Substitutions in a minibinder against a Rhizobium DUF995 protein

The target was a DUF995 domain-containing protein from Rhizobium.

Target sequence: MKTITVSGCMMLAFVSGAYAATLTGEQLKSELVGHTIHWKSKSGSGITIYKEDGKIEATVDGDKNSYTGSWRIKGSQMCEKFAKEACATINSLGGKSYSKKGGTLTVE

Starting binder: DEEIEKLFERFEFSEDQEENQQKYVEAFDRQLSKLPPDFAKSLTDEYRRLMSKEDIEQGENLRIVKLATFLSYLGYKQGLIPPVQ

Predicted starting complex, target first:
Amino acid sequence: MKTITVSGCMMLAFVSGAYAATLTGEQLKSELVGHTIHWKSKSGSGITIYKEDGKIEATVDGDKNSYTGSWRIKGSQMCEKFAKEACATINSLGGKSYSKKGGTLTVE
Amino acid sequence: DEEIEKLFERFEFSEDQEENQQKYVEAFDRQLSKLPPDFAKSLTDEYRRLMSKEDIEQGENLRIVKLATFLSYLGYKQGLIPPVQ
């Protein structure tokens, strides 16, 4: 039996299998909908809640306003519409942490 | 840009929609004479730029909401747009 599974390159490849898993549409619903989500990006940070009724409530740090919108799941994409619809995939980083294009999310 | 960001910094929206509207009217009246001559155009250009982007972040989407709110107020106060917008 070979013990090559302990090589440095193989260990790095093994770690890659434990991160950046794209959420399915069902996982988007079960893991994000109904939860308080803290997001952070280059453009700011804040809180988003995807409500069960298809509505979004969002706040932005430093902004006293609340924002409302709607969401829907399109395949493996979470689509958000505040002024216009924008869709993105979301990857699990393990635990309660996720990534998407432009930022990170942490579920409470 | 910088001018639009400075505008957003000057307008503090209240938690109460009624109070927010009153503050907005008062802030607008105080700021009107201080705005650059092409301010409405600058807001419209930024709005159109963001609306035409295919791939926007949530922050950009919320910026469109703020721009639409300001543009609707400016248009309503100046008689440039119908109240449905």

All structures and binding effects below were computed, and none was checked by experiment.

Mutant 1. Leu50→Phe + Met51→Trp put two aromatics in the binder's third helix. The starting design had no reliable placement on the target, so its residues had no assignable contacts. The variant's predicted grip loosened. It could not be placed reliably either, leaving the loss unexplained.

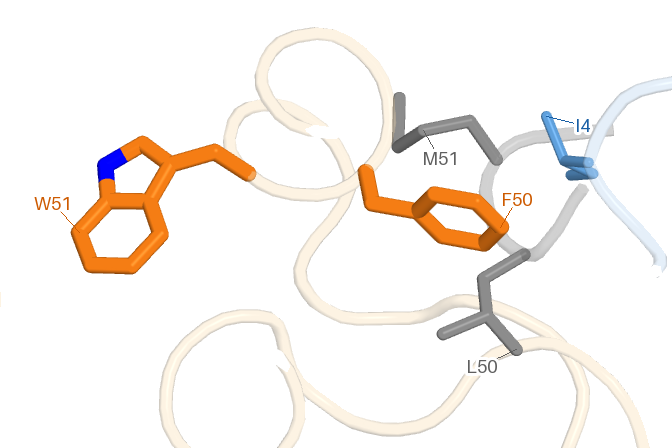
Leu50→Phe + Met51→Trp superposed near target Ile4, with old side chains gray, new ones orange and target residues blue. These views use one predicted model apiece and draw its polar contacts as dashes; the description keeps to bonds found in a majority of the models.

Mutant 2. Ser14→Pro + Asp55→Gly + Gly59→Leu changed two loop residues and one in helix 4, all without known partners. Predicted affinity declined, and the binding mode stayed uncertain. Proline restricts a backbone and glycine frees it, so altered loop shapes may have contributed.

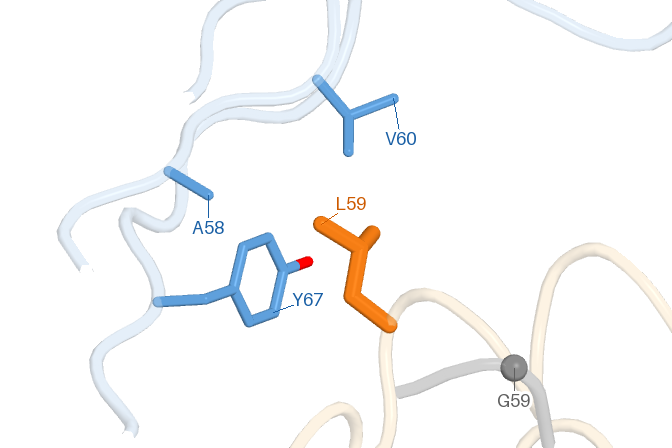
Gly59→Leu superposed near target Ala58, Val60 and Tyr67.

Mutant 3. Leu50→Phe + Asp55→Ser + Ile56→Gln enlarged a helix 3 residue and put neutral polar groups in the following loop, where contacts were likewise undefined. This binder was predicted to underperform the running best, still the starting design. No dependable interface emerged to explain why.

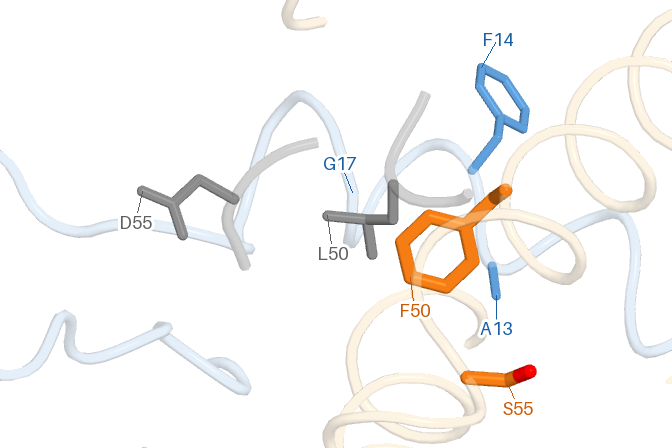
Leu50→Phe + Asp55→Ser superposed near target Ala13, Phe14 and Gly17.

Mutant 4. Leu50→Ile + Val65→Met exchanged hydrophobic residues in helices 3 and 4, neither with an established contact. The modelled grip weakened. Reshaping these side chains left the binder's position unresolved, and no cause could be identified.

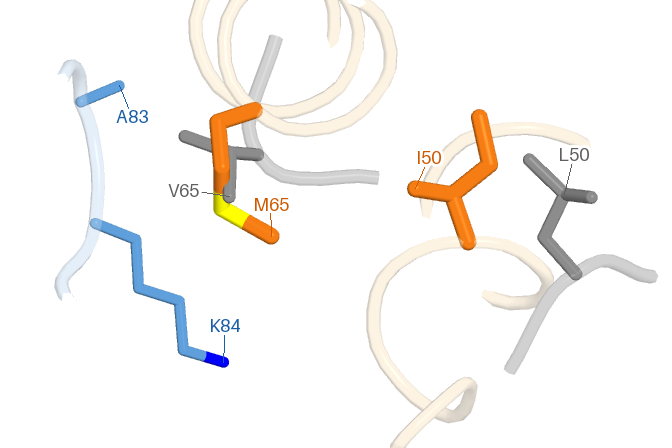
Leu50→Ile + Val65→Met superposed near target Ala83 and Lys84.

Mutant 5. Leu50→Val + Asp55→Gly + Leu62→Ala shrank three residues whose partners were unknown. Computed affinity fell, again without a settled complex. Smaller side chains offer less surface to bury, which was one possible reason.

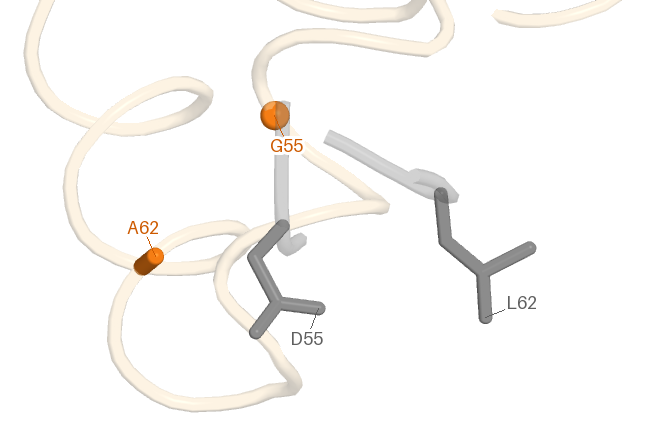
Asp55→Gly + Leu62→Ala superposed, with no target residue near enough to draw.

Mutant 6. Glu18→Lys + Leu50→Val reversed a charge in helix 2 and shortened a side chain in helix 3, at positions with no defined contacts. This binder was predicted to outbind the running best by a wide margin and replaced it, carrying both substitutions forward. It now sat in a well-defined position, yet Lys18 had no consistent partner and Val50 only grazed target Lys84. Direct contacts therefore did not explain the gain, and neither substitution could be credited alone.

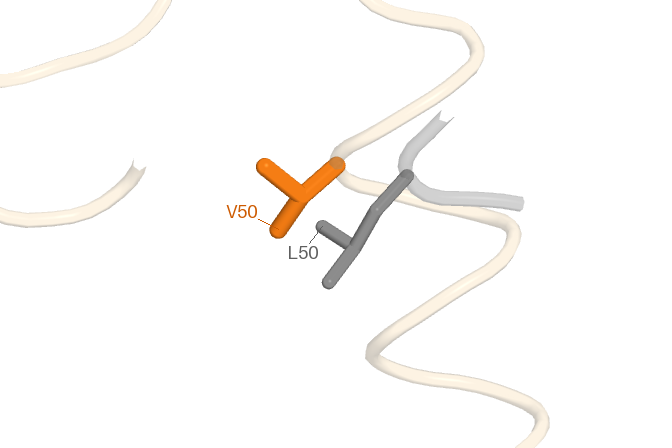
Leu50→Val, with no target residue within drawing range.

Mutant 7. Gln58→Val + Ile64→Val + Lys66→Tyr altered helix 4. Gln58 had rested against target Trp39 and Lys100, hydrogen-bonding to the latter and, through its backbone, to target Ser41. Ile64 had touched target Ala83, while Lys66 had formed a salt bridge with target Asp63 and lain against target Tyr67. The predicted grip loosened sharply, and the binder lost its defined position. Removing a charge pair while trimming two contacting side chains was a plausible cause.

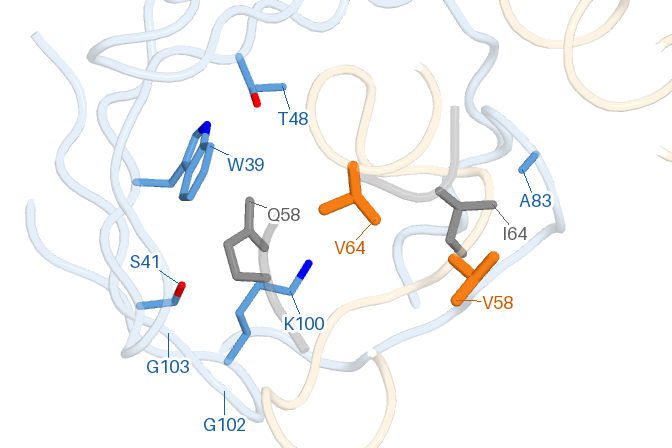
Gln58→Val + Ile64→Val superposed near target Trp39, Ser41, Ala83 and Lys100.

Mutant 8. Gln21→Val + Met51→Gln replaced a helix 2 glutamine that had hydrogen-bonded to the target backbone at Ser66 and Thr68 and touched target Tyr67. Met51, in helix 3, had bonded to target Lys84 through its backbone. Predicted affinity dropped steeply, and no trustworthy placement remained. Valine's short, nonpolar side chain cannot make glutamine's hydrogen bonds, so position 21 was the likelier culprit, though it was not tested alone.

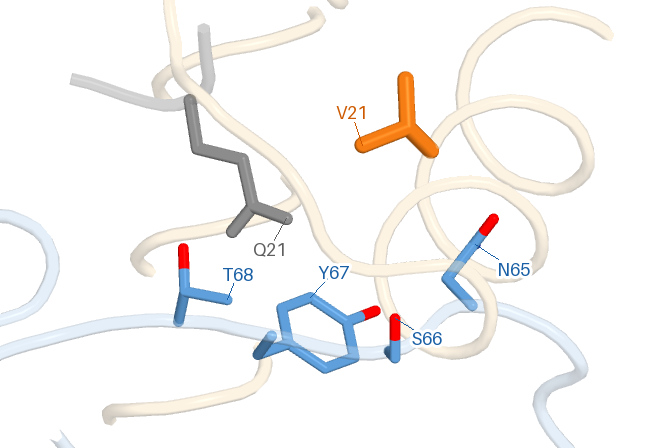
Gln21→Val superposed near target Asn65, Ser66, Tyr67 and Thr68.

Mutant 9. Glu57→Lys + Gln58→Asn changed the entry to helix 4. Glu57 had brushed target Lys101 and Gly102, and Gln58 had engaged target Trp39, Ser41 and Lys100. The binder was predicted to fall far short of the running best, and its contacts became uncertain. A positive charge near the target's lysines may have been repelled, and asparagine may have lacked the reach of glutamine.

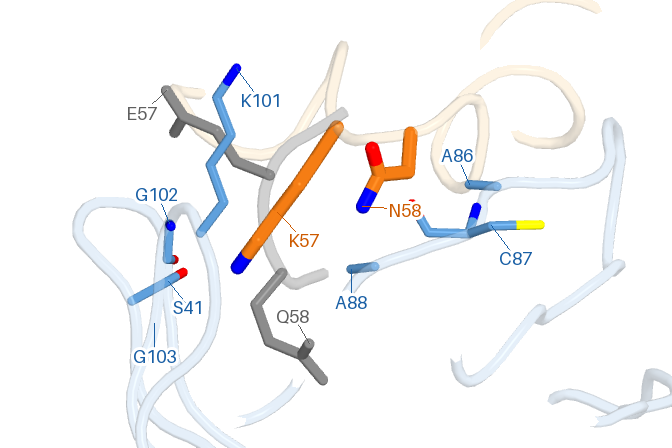
Glu57→Lys + Gln58→Asn superposed near target Ser41, Ala86, Lys101 and Gly102.

Mutant 10. Gln21→Arg + Val65→Leu enlarged two interface residues. Gln21 had bonded to the target backbone at Ser66 and Thr68, and Val65 had nestled among target Tyr67, Phe82 and Ala83. The computed grip slackened greatly, with no clear binding mode. Both sites may have been too snug for longer side chains, but their effects could not be separated.

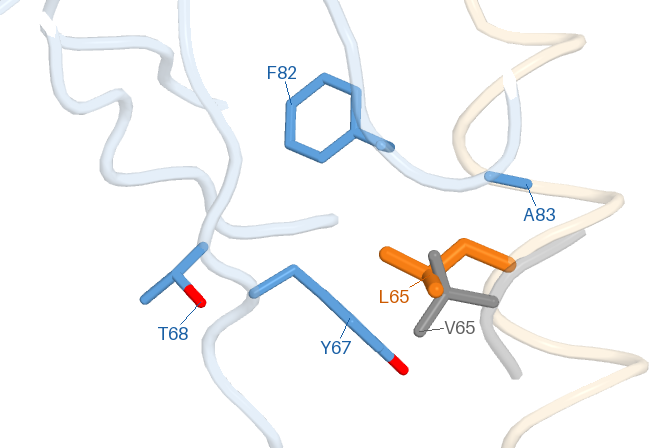
Val65→Leu with target Tyr67, Thr68, Phe82 and Ala83.

Mutant 11. Asn61→Glu + Leu62→Lys introduced two charges into helix 4. Asn61 had touched target Phe82 and bonded to the target backbone at Ala83 and Lys84, while Leu62 had covered target Ala58, Val60, Tyr67 and Phe82. Modelled affinity declined severely, and the binder could no longer be positioned with confidence. Burying charges against this hydrophobic patch would probably have been costly, since they must shed water to get there.

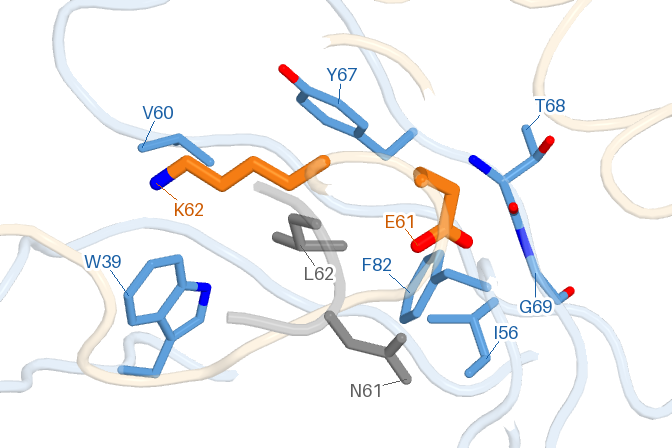
Asn61→Glu + Leu62→Lys superposed near target Trp39, Val60, Tyr67 and Phe82.

Mutant 12. Gln58→Tyr + Asn61→Gln enlarged the residue beside target Trp39 and Lys100 and the one bonded to the target backbone at Ala83 and Lys84. This binder roughly matched the running best in predicted binding and was not carried forward. Tyr58 lay against target Trp39, Thr48, Glu80 and Phe82, hydrogen-bonding to that threonine. Gln61 still touched target Phe82 but lost the backbone bonds. Binder Glu57 gained bonds to target Ser41 and Ser43, and binder Ile56 moved from target Ala86 to Lys84. Gains and losses apparently cancelled.

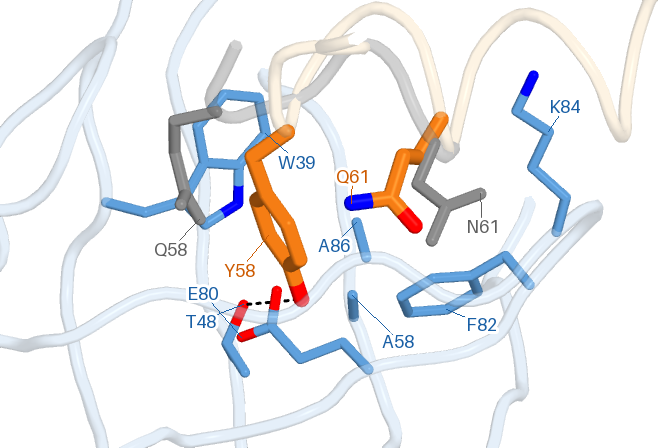
Gln58→Tyr + Asn61→Gln with target Trp39, Thr48, Glu80, Phe82 and Lys84.

Mutant 13. Phe13→Pro + Gln58→Pro put prolines in a loop and in helix 4. Phe13 had leaned on target Asn65 and Tyr67, its backbone bonding to that asparagine, and Gln58 had met target Trp39, Ser41 and Lys100. The predicted grip became much looser. Pro13 kept only a contact with target Asn65, and Pro58 stayed in place without the hydrogen bond to target Lys100. Binder Gln21 and Asn61 also lost their bonds to target Ser66 and Ala83, respectively. Proline has no backbone NH, aromatic ring or polar side chain, which probably accounted for the local losses.

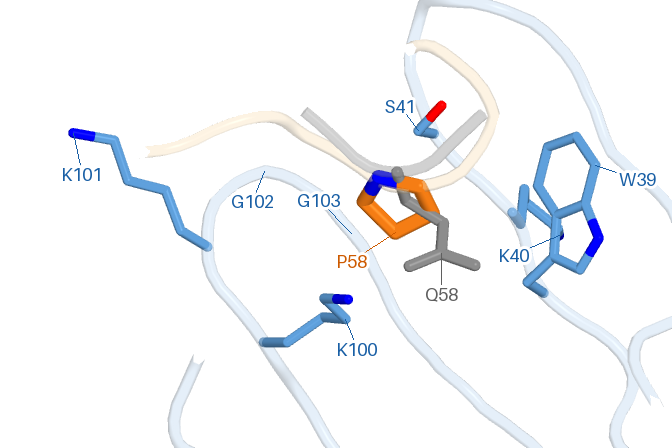
Gln58→Pro with target Trp39, Ser41, Lys100 and Gly103.

Mutant 14. Glu12→Thr + Lys53→Glu changed the charge of two loops. Glu12 had formed a salt bridge with target Lys64, and the backbone of Lys53 had bonded to target Lys84. Expected affinity fell a long way, and the interface became indeterminate. Threonine cannot form that salt bridge, which may have mattered, although the charge reversal at position 53 could also have contributed.

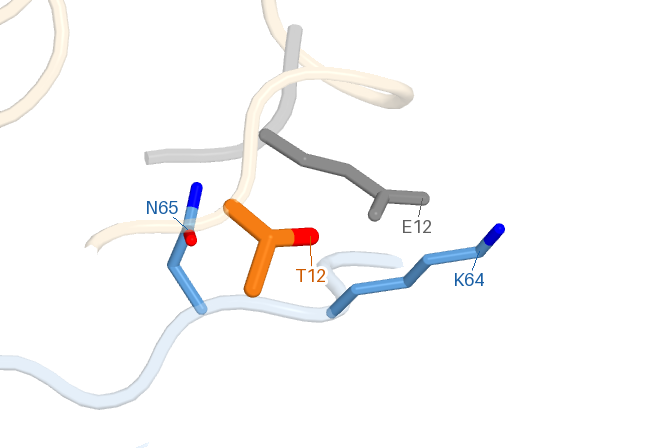
Glu12→Thr with target Lys64 and Asn65.

Mutant 15. Glu12→Gln + Gly59→Arg + Ile64→Gly replaced the partner of target Lys64, a glycine that had skimmed target Trp39, and the isoleucine on target Ala83. The binder was computed to underperform the running best heavily and had no credible placement. A lost charge pair, crowding by arginine and a helix weakened by glycine were all possible causes.

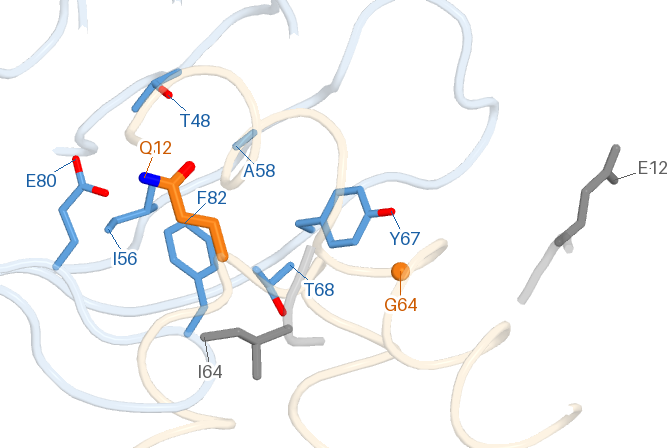
Glu12→Gln + Ile64→Gly superposed, with target Thr48, Tyr67, Glu80 and Phe82.

Mutant 16. Phe13→Thr + Met51→Pro + Ile56→Met altered three hydrophobic residues. Phe13 had contacted target Asn65 and Tyr67, the Met51 backbone had bonded to target Lys84, and Ile56 had touched target Ala86. The modelled grip weakened drastically, leaving no contacts that could be trusted. As in mutant 13, losing the aromatic ring may have hurt, and proline may have distorted helix 3.

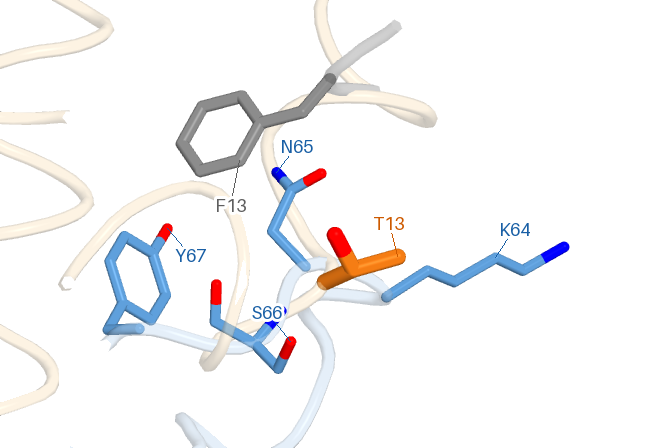
Phe13→Thr superposed near target Lys64, Asn65, Ser66 and Tyr67.

Mutant 17. Asp16→Glu + Val50→Leu + Thr69→Asn restored the original leucine where valine had only just reached target Lys84. Asp16 and Thr69, in helices 2 and 4, had no lasting contacts. Predicted affinity improved, and this variant became the running best with all three substitutions. Glu16 and Asn69 found no steady partners either, but the Leu50 backbone bonded to target Lys84. Binder Gln22 and Glu57 gained bonds to target Thr68 and Ser41, respectively, and binder Ile56 shifted from target Ala86 to Lys84. Binder Gln58 gave up its packing against target Trp39 and its bond to target Ser41, instead hydrogen-bonding to target Trp39, Thr48 and Glu80. This rearranged polar network may have produced the gain, though no single substitution could be credited.

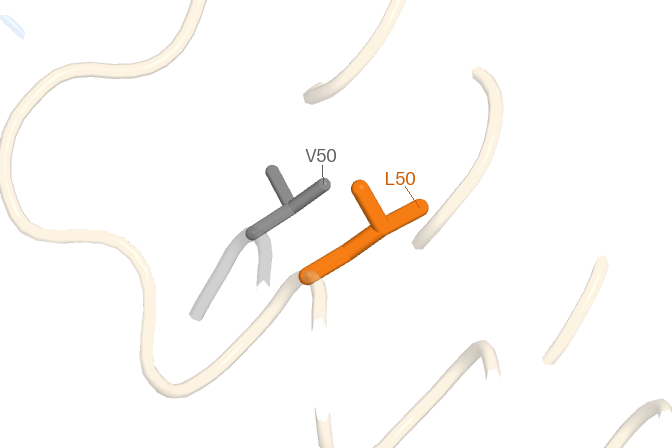
Val50→Leu, with no target residue close enough to appear.

Mutant 18. Glu12→Thr + Gln21→Glu + Gln58→Glu removed one acid and added two. Glu12 had paired with target Lys64, Gln21 had bonded to target Ser66 and Thr68, and Gln58 to target Trp39, Thr48 and Glu80. This binder was predicted to underperform the running best. Thr12 made only glancing contacts, and Glu21 lost the bond to target Ser66. Glu58 gained backbone bonds and a salt bridge with target Lys100, but sat near the like charge of target Glu80. Binder Gln22 and Glu57 also lost hydrogen bonds. Those losses and the repulsion probably outweighed the new contacts.

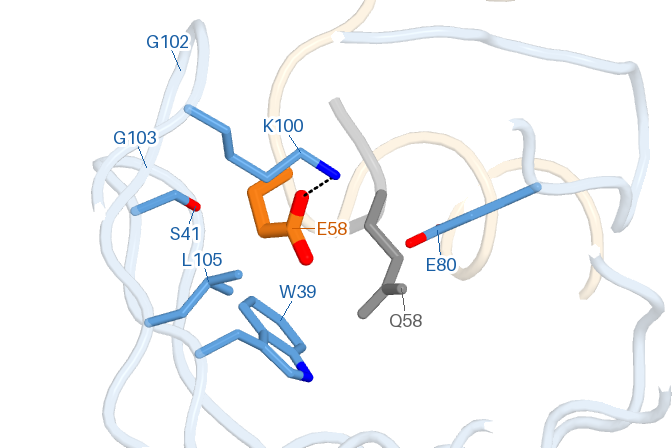
Gln58→Glu with target Trp39, Ser41, Glu80, Lys100 and Gly102.

The best design overall was mutant 17: DEEIEKLFERFEFSEEQKENQQKYVEAFDRQLSKLPPDFAKSLTDEYRRLMSKEDIEQGENLRIVKLANFLSYLGYKQGLIPPVQ

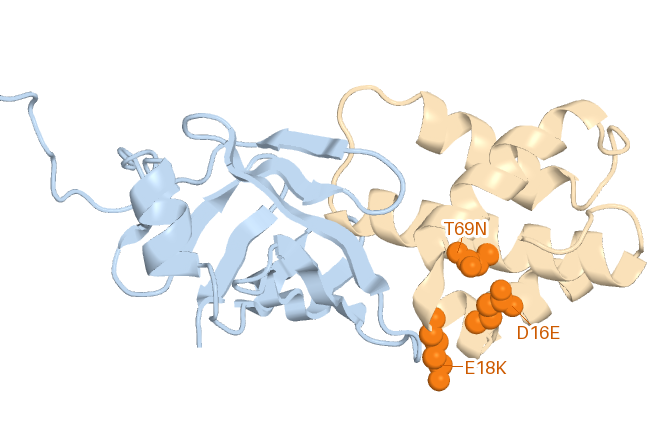
The final complex, with the target pale blue, the binder pale orange and side chains that differ from the start as orange spheres.

This design had a confidently modelled interface and was predicted to bind far better than the start. With position 50 restored, it differed only by Asp16→Glu + Glu18→Lys + Thr69→Asn. None of these steadily touched the target, so their benefit was presumably indirect. Because substitutions always came in groups, the preferences at individual positions remained inferences.

The predictions favored a hydrophobic center, with binder Leu62, Ile64, Val65, Val25 and the aromatic Phe13 covering the patch formed by target Ala58, Val60, Tyr67, Phe82 and Ala83. Around it they favored neutral amides: binder Gln21, Gln22 and Asn61 for the target's exposed backbone, and binder Gln58 for target Trp39, Thr48 and Glu80. Tyrosine at 58 was tolerated together with glutamine at 61. At the rim, complementary charges paired binder Glu12, Asp55 and Lys66 with target Lys64, Lys101 and Asp63, respectively. Binder Glu57 bonded to target Ser41 and Ser43, and the binder backbone at 50, 51 and 53 held target Lys84.

The predictions disfavored combinations that put charges at binder positions 21, 58, 61 or 62, removed the charge at 12 or 66, shortened Gln58 or Ile64, or placed proline at 13, 51 or 58.